# Tuning a minibinder against a recombinase domain-containing protein

The target is a recombinase domain-containing protein from Piscirickettsiaceae, possibly just one domain of it. Its site combines helices with loops rich in arginine and lysine, and the starting binder is a three-helix protein of 64 residues.

Target: MKKALEKWMQQNPEKSMSRGRKSRFTEFETELVELLKAGYTTQKVAQYLNEVEKVPFKKKDGKFVVAALSNYLRDLSEKHGIVRKRGRAAISS

Starting binder: SMALIAIYNHAERLKSLLPPGDRDYEDATDVFDKYLRGEISAKDATDLLDELEAYVEIKAAARQ

This is the structural model for those sequences.
Amino acid sequence: MKKALEKWMQQNPEKSMSRGRKSRFTEFETELVELLKAGYTTQKVAQYLNEVEKVPFKKKDGKFVVAALSNYLRDLSEKHGIVRKRGRAAISS
Amino acid sequence: SMALIAIYNHAERLKSLLPPGDRDYEDATDVFDKYLRGEISAKDATDLLDELEAYVEIKAAARQ
């Protein structure tokens, strides 16, 4: 890619229409809060969403690809004052 | 840069399967925009687009 084009793109990002748009996971907020309070890992939360709520996830190296979900759960934990556990079966992001 | 080109092409490929205004179209735009502004890493952008692709593939299959 031409250097001048790269610089221009960095100065002029495409206008996003996502402002005010809710996460696709918002409809599951109540369930996700309960799963977070119970100490489930992001991978286990993805398993619930995939198996019960039929949310599609791809797998790579035997794990769900969960970047957006991980971001949502971090924000949700902060919003609800939930401290997520570490060092057991839990692996965050 | 190679990462910029790869992330751009990935986002554009997903958007080409969707009408403008579609949720996934706008999500792909957001990921690239955040990467351009330095708000997320190349790895984060790639992971977000890979996750988004699951939704795009379901929509593309349903249209057939």
């Amino acid at each position: 890619m031409k250097k001048a084009l790269e610089k221009w793109m960095q100065q002029n990002p495409e206008k996003s229409m996502s402002r005010g748009r809710k996460s696709r996971f918002t409809e599951f907020e109540t369930e996700l809060v309960e799963l977070l309070k119970a100490g489930y890992t992001t991978q286990k939360v993805a398993q619930y969403l995939n198996e019960v709520e039929k949310v599609p996830f791809k797998k790579k190296d035997g794990k769900f690809v969960v970047a957006a979900l991980s971001n949502y759960l971090r924000d949700l934990s902060e919003k609800h004052g939930i401290v997520r556990k570490r060092g057991r079966a839990a692996i965050s992001s | 840069s190679m990462a910029l080109i790869a992330i751009y092409n990935h986002a554009e490929r997903l958007k080409s399967l969707l009408p403008p205004g579609d949720r996934d179209y706008e999500d792909a735009t957001d990921v690239f925009d955040k990467y351009l502004r330095g708000e997320i890493s190349a790895k984060d952008a790639t992971d977000l687009l890979d996750e988004l692709e699951a939704y795009v593939e379901i929509k593309a299959a349903a249209r057939q």

All structures here are computed, and every change in binding is a prediction rather than a measurement. Each candidate is built from and compared with the baseline, the best design so far.

## 1. L48F

Binder Leu48, in helix 3, rests against target Ala67 and Ala68. What does an aromatic ring do here?

Prediction: The candidate ties with the baseline, so leucine stays. Phe48 meets the same alanines, while binder Glu51 loses its packing against target Ala67. The extra bulk apparently adds little.

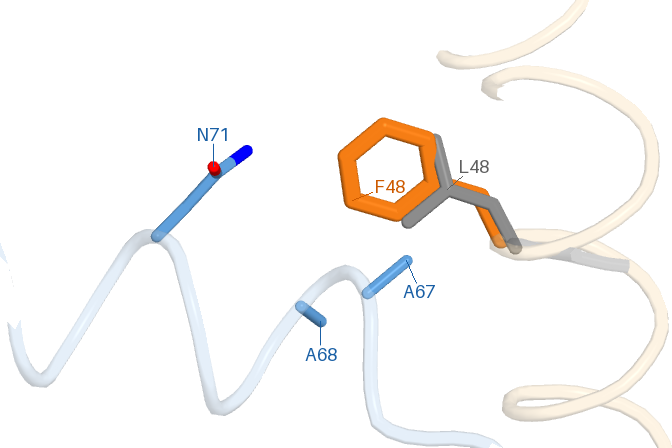
L48F, with the old side chain gray, the new one orange, and target Ala67, Ala68 and Asn71 blue. Each close-up shows one of several predicted models, with close polar atoms joined by dashes; the text follows the consensus of the predictions, so the two can differ.

## 2. R23E

Binder Arg23, in helix 2, lies along target Arg21, Ser23 and Arg24 and hydrogen-bonds to the backbone of target Lys22. What follows from reversing its charge?

Prediction: It comes out far behind, and the binder cannot be placed reliably. Glutamate looks complementary to this positive loop, but arginine's packing and hydrogen bond may matter more than the repulsion.

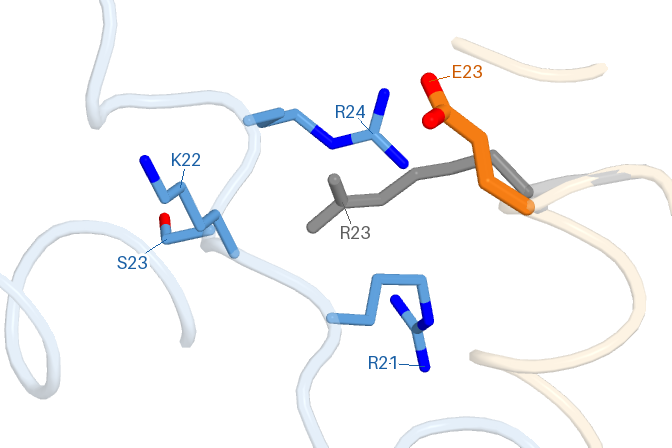
R23E laid onto the baseline pose, beside target Arg21, Lys22, Ser23 and Arg24.

## 3. L48K

How does lysine compare with binder Leu48 against target Ala67 and Ala68?

Prediction: This candidate is far less likely to bind, by the model, and its position is uncertain. The alanines accept leucine or phenylalanine but probably offer nothing to offset burying a charge.

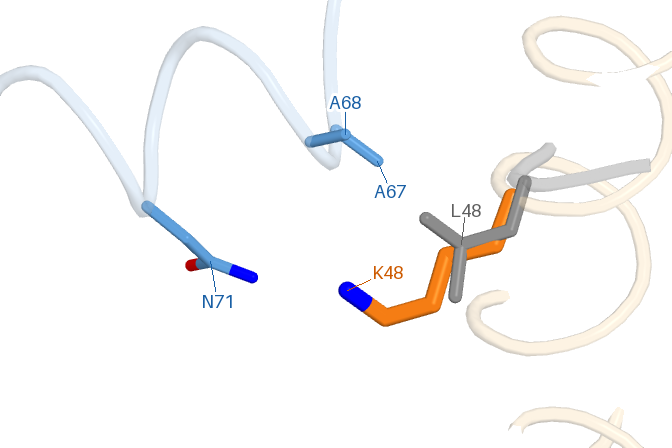
L48K near target Ala67, Ala68 and Asn71.

## 4. K15R

Binder Lys15, in helix 1, forms a salt bridge with target Glu14. Does the choice of positive side chain matter?

Prediction: Little changes in silico, and lysine stays. Arg15 makes the same bridge, so either seems to serve.

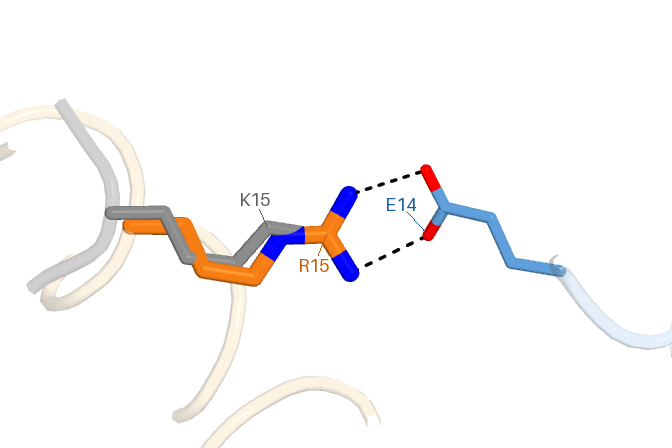
K15R beside target Glu14.

## 5. D30L

Binder Asp30, in helix 2, hydrogen-bonds to target Ser18. What happens with similarly branched but nonpolar leucine?

Prediction: It scores far below the baseline, with no dependable complex. Leucine's side chain cannot accept a hydrogen bond, which may leave the serine without a partner.

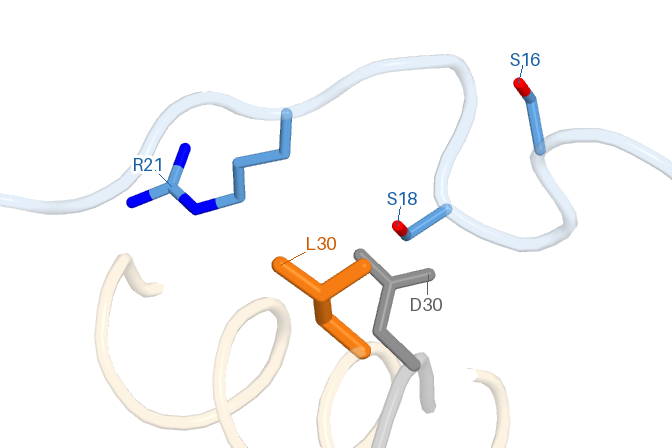
D30L near target Ser16, Ser18 and Arg21.

## 6. Y55I

Binder Tyr55, in helix 3, nestles against target Arg24, Val55 and Pro56. How does isoleucine fare there?

Prediction: It underperforms badly in silico, and no convincing arrangement emerges. A short, branched side chain probably cannot span the surface the ring covers.

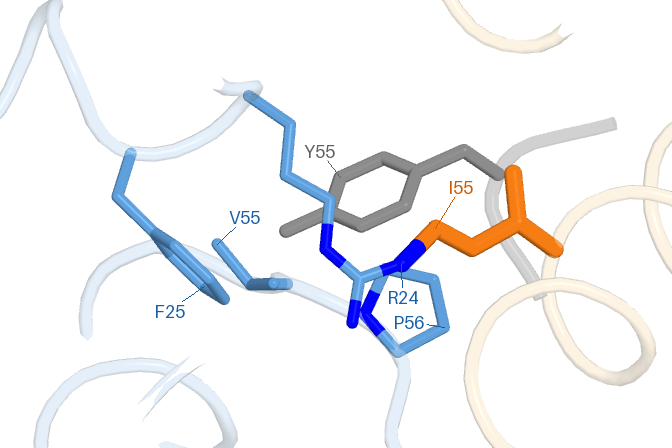
Y55I with target Arg24, Phe25, Val55 and Pro56.

## 7. Y55L

Leucine suits helices better than isoleucine. What if it replaces binder Tyr55 against target Arg24, Val55 and Pro56?

Prediction: It also falls far behind, with no reliable placement. Hydrophobicity seems insufficient here; a flat ring may fit better against arginine and proline.

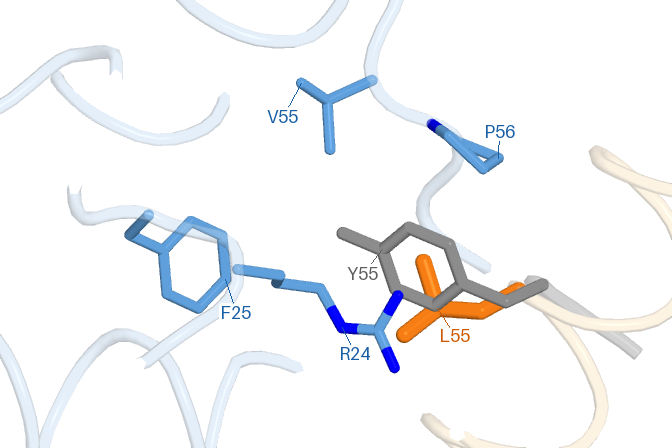
Y55L laid onto the baseline pose, with target Arg24, Phe25, Val55 and Pro56.

## 8. D50S

Binder Asp50, in helix 3, touches target Lys60 and forms a salt bridge with it. What does small, neutral serine change?

Prediction: Binding becomes far less likely, by the model, and the docking is unresolved. Losing a negative charge beside this lysine-rich loop is the likely cause.

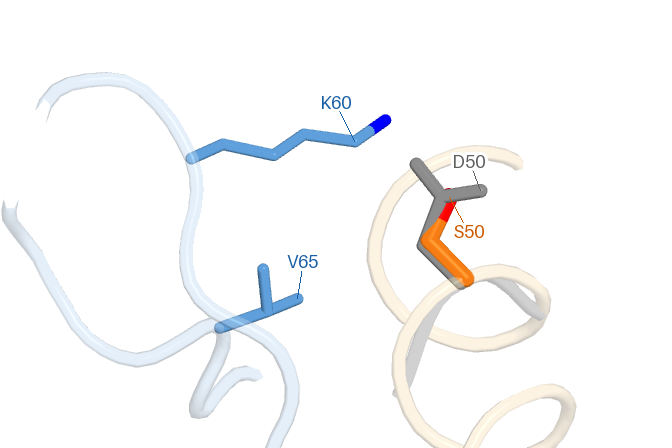
D50S laid onto the baseline pose, near target Lys60 and Val65.

## 9. R23P

Binder Arg23 reaches from early in helix 2 to the target loop spanning Arg21 to Arg24. What is the effect of rigid proline?

Prediction: The candidate scores far below the baseline and has no trustworthy pose. Proline presumably lacks the reach to replace arginine's contacts.

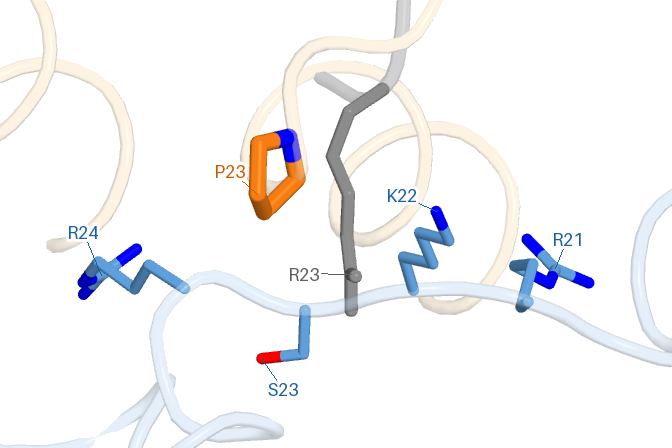
R23P beside target Arg21, Lys22, Ser23 and Arg24.

## 10. D33Q

Binder Asp33, in helix 2, only grazes target Pro13 and Glu14. What comes of longer, neutral glutamine?

Prediction: It finishes about level and is not kept. Gln33 leans on target Glu14 and hydrogen-bonds to its backbone, and binder helix 1 gains contacts near the target's N-terminus. However, binder Glu12, Lys15 and Thr29 lose their interactions with Glu14, including the salt bridge, so the changes may cancel.

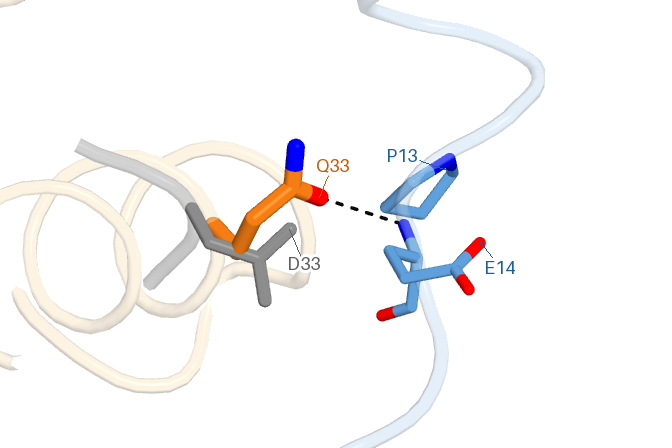
D33Q beside target Pro13 and Glu14.

## 11. E26D

Binder Glu26, in helix 2, brushes target Met17 and Arg21. Does shortening the acid matter?

Prediction: The result is essentially unchanged, and glutamate stays. Asp26 only skims target Ser16 and Arg21, suggesting a peripheral position.

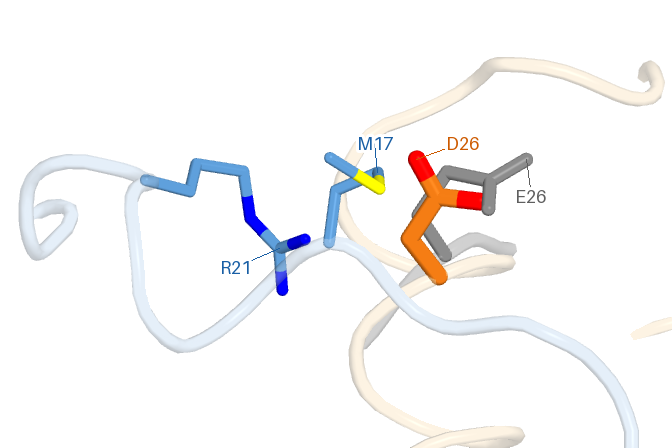
E26D near target Met17 and Arg21.

## 12. R23Q

Glutamine can donate hydrogen bonds without carrying a charge. How does it compare with binder Arg23, which bonds to the backbone of target Lys22?

Prediction: It underperforms by a wide margin in silico, leaving the complex ill-defined. With glutamate and proline also far behind, the loop appears to favor arginine's long reach and flat guanidinium group.

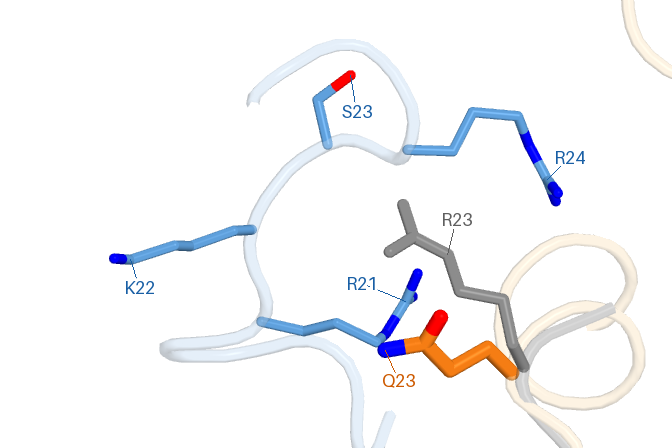
R23Q laid onto the baseline pose, beside target Arg21, Lys22, Ser23 and Arg24.

## 13. Y55Q

What if polar glutamine takes the place of binder Tyr55 against target Arg24, Val55 and Pro56?

Prediction: The candidate lands far behind, without a credible binding position. Like isoleucine and leucine, glutamine lacks the aromatic face this patch seems to need.

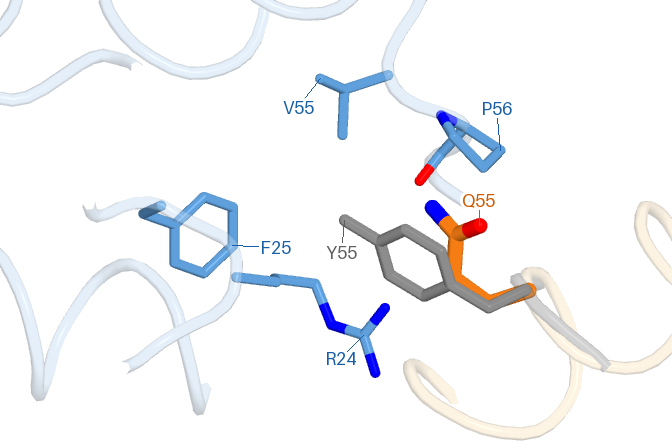
Y55Q laid onto the baseline pose, with target Arg24, Phe25, Val55 and Pro56.

## 14. Y55F

Binder Tyr55 meets target Arg24, Val55 and Pro56. What happens when its hydroxyl is removed?

Prediction: The candidate outperforms in silico and becomes the baseline. Phe55 keeps the same partners, so the contacts alone do not explain the gain. Possibly the hydroxyl is costly to bury.

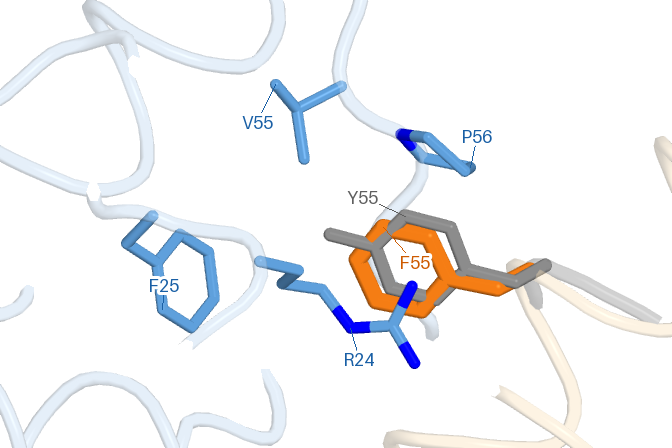
Y55F with target Arg24, Phe25, Val55 and Pro56.

## 15. E26Q

In the baseline carrying Y55F, binder Glu26 rests on target Met17. What does neutralizing it do?

Prediction: The two designs score about alike, and glutamate remains. Gln26 trades the methionine contact for a hydrogen bond to target Arg21, apparently an even exchange.

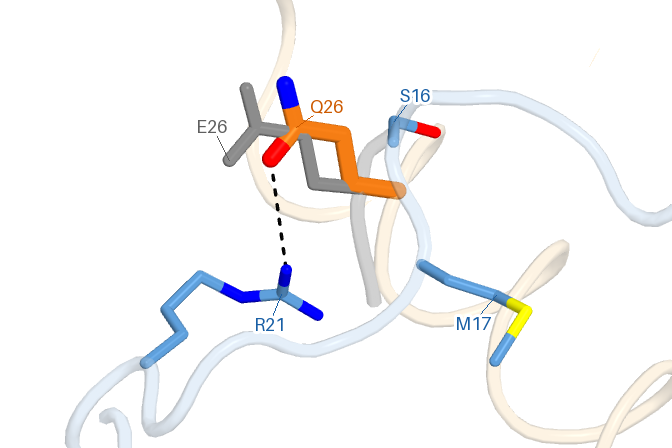
E26Q near target Ser16, Met17 and Arg21.

## 16. F55N

Binder Phe55 covers target Arg24, Val55 and Pro56. How does compact, polar asparagine perform?

Prediction: It is much less likely to bind, by the model, and no clear pose is found. Losing the ring is again the probable cause.

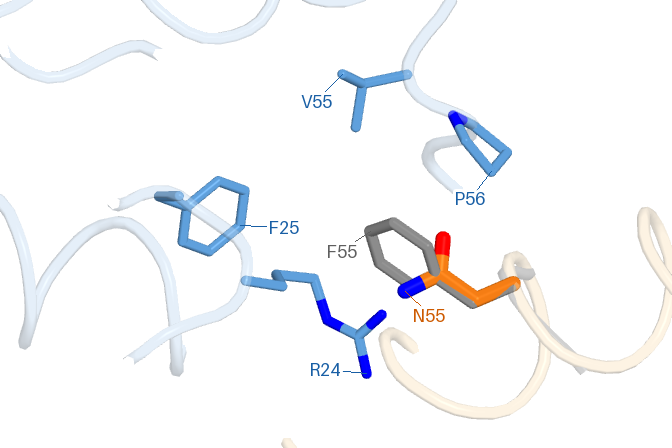
F55N laid onto the baseline pose, with target Arg24, Phe25, Val55 and Pro56.

## 17. A54P

Binder Ala54, in helix 3, touches target Pro56 and Phe57. What does proline do here?

Prediction: It comes out ahead, and A54P joins Y55F in the baseline. Pro54 keeps both partners and adds target Lys58, against which binder Asp50 now also rests. Proline usually strains a helix, but a closer fit to this loop may outweigh that cost.

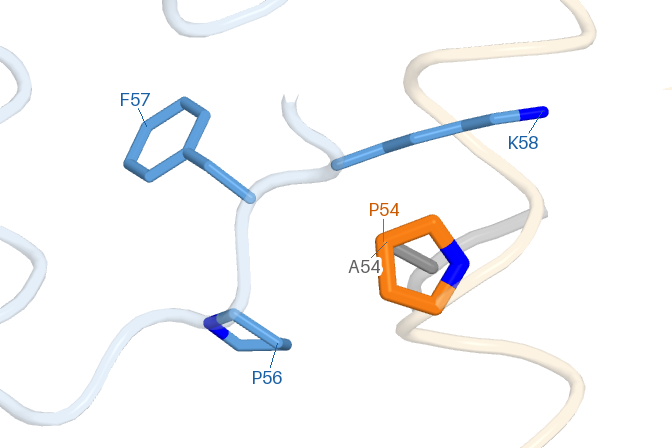
A54P beside target Pro56, Phe57 and Lys58.

## 18. E51M

Binder Glu51, in helix 3, lies along target Val65 to Ala68 and hydrogen-bonds to the backbone of target Ala67, Ala68 and Leu69. What results from methionine, similar in length but nonpolar?

Prediction: It scores far below the baseline and is dropped. The binder shifts: Met51 meets target Arg24, Phe25 and Ala68, while binder Arg23 loses its contacts with target Arg21 and Lys22. Glutamate probably anchors the pose by capping exposed backbone amides at the start of a target helix.

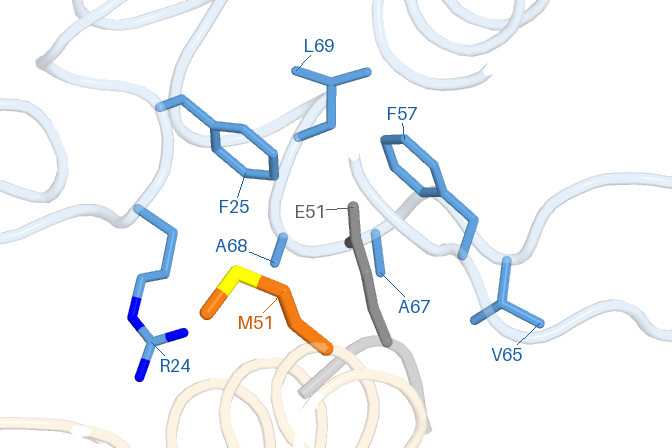
E51M with target Arg24, Phe25, Phe57, Val65, Ala67, Ala68 and Leu69.

## The resulting design

The best design carries A54P+Y55F. It comes out far ahead of the start in the prediction, with a confidently modelled interface formed by binder helices 2 and 3.

Final binder: SMALIAIYNHAERLKSLLPPGDRDYEDATDVFDKYLRGEISAKDATDLLDELEPFVEIKAAARQ

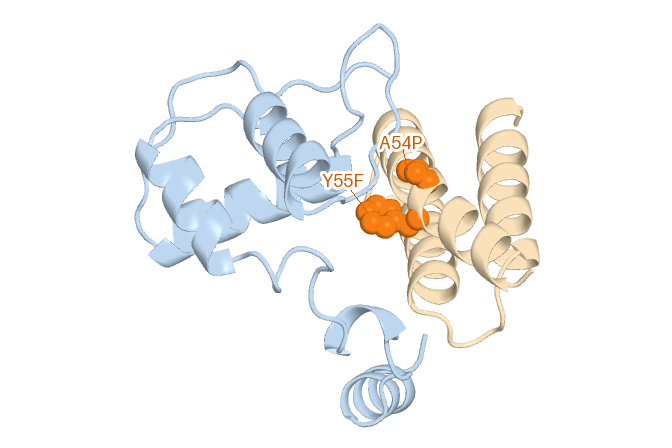
The final complex, with the target pale blue, the binder pale orange and the A54P+Y55F side chains as orange spheres.

## What this target wants

On binder helix 3, the predictions favor an aromatic ring at 55, phenylalanine over tyrosine, and proline over alanine at 54, both against the loop around target Pro56. They also favor Glu51 to meet the target's backbone, Asp50 to pair with target Lys58 and Lys60, and a nonpolar residue at 48 over the target's alanines.

On binder helix 2, they favor Arg23 despite its positive neighbors, and Asp30 as a partner for target Ser18. Binder Asp24, Asp27 and Glu53 add modelled salt bridges, though no candidate tests them. Binder positions 15, 26 and 33 tolerate the substitutions tried.

The predictions argue against losing the ring at 55, putting lysine at 48, removing the acids at 30, 50 or 51, or replacing Arg23 on the strength of charge alone.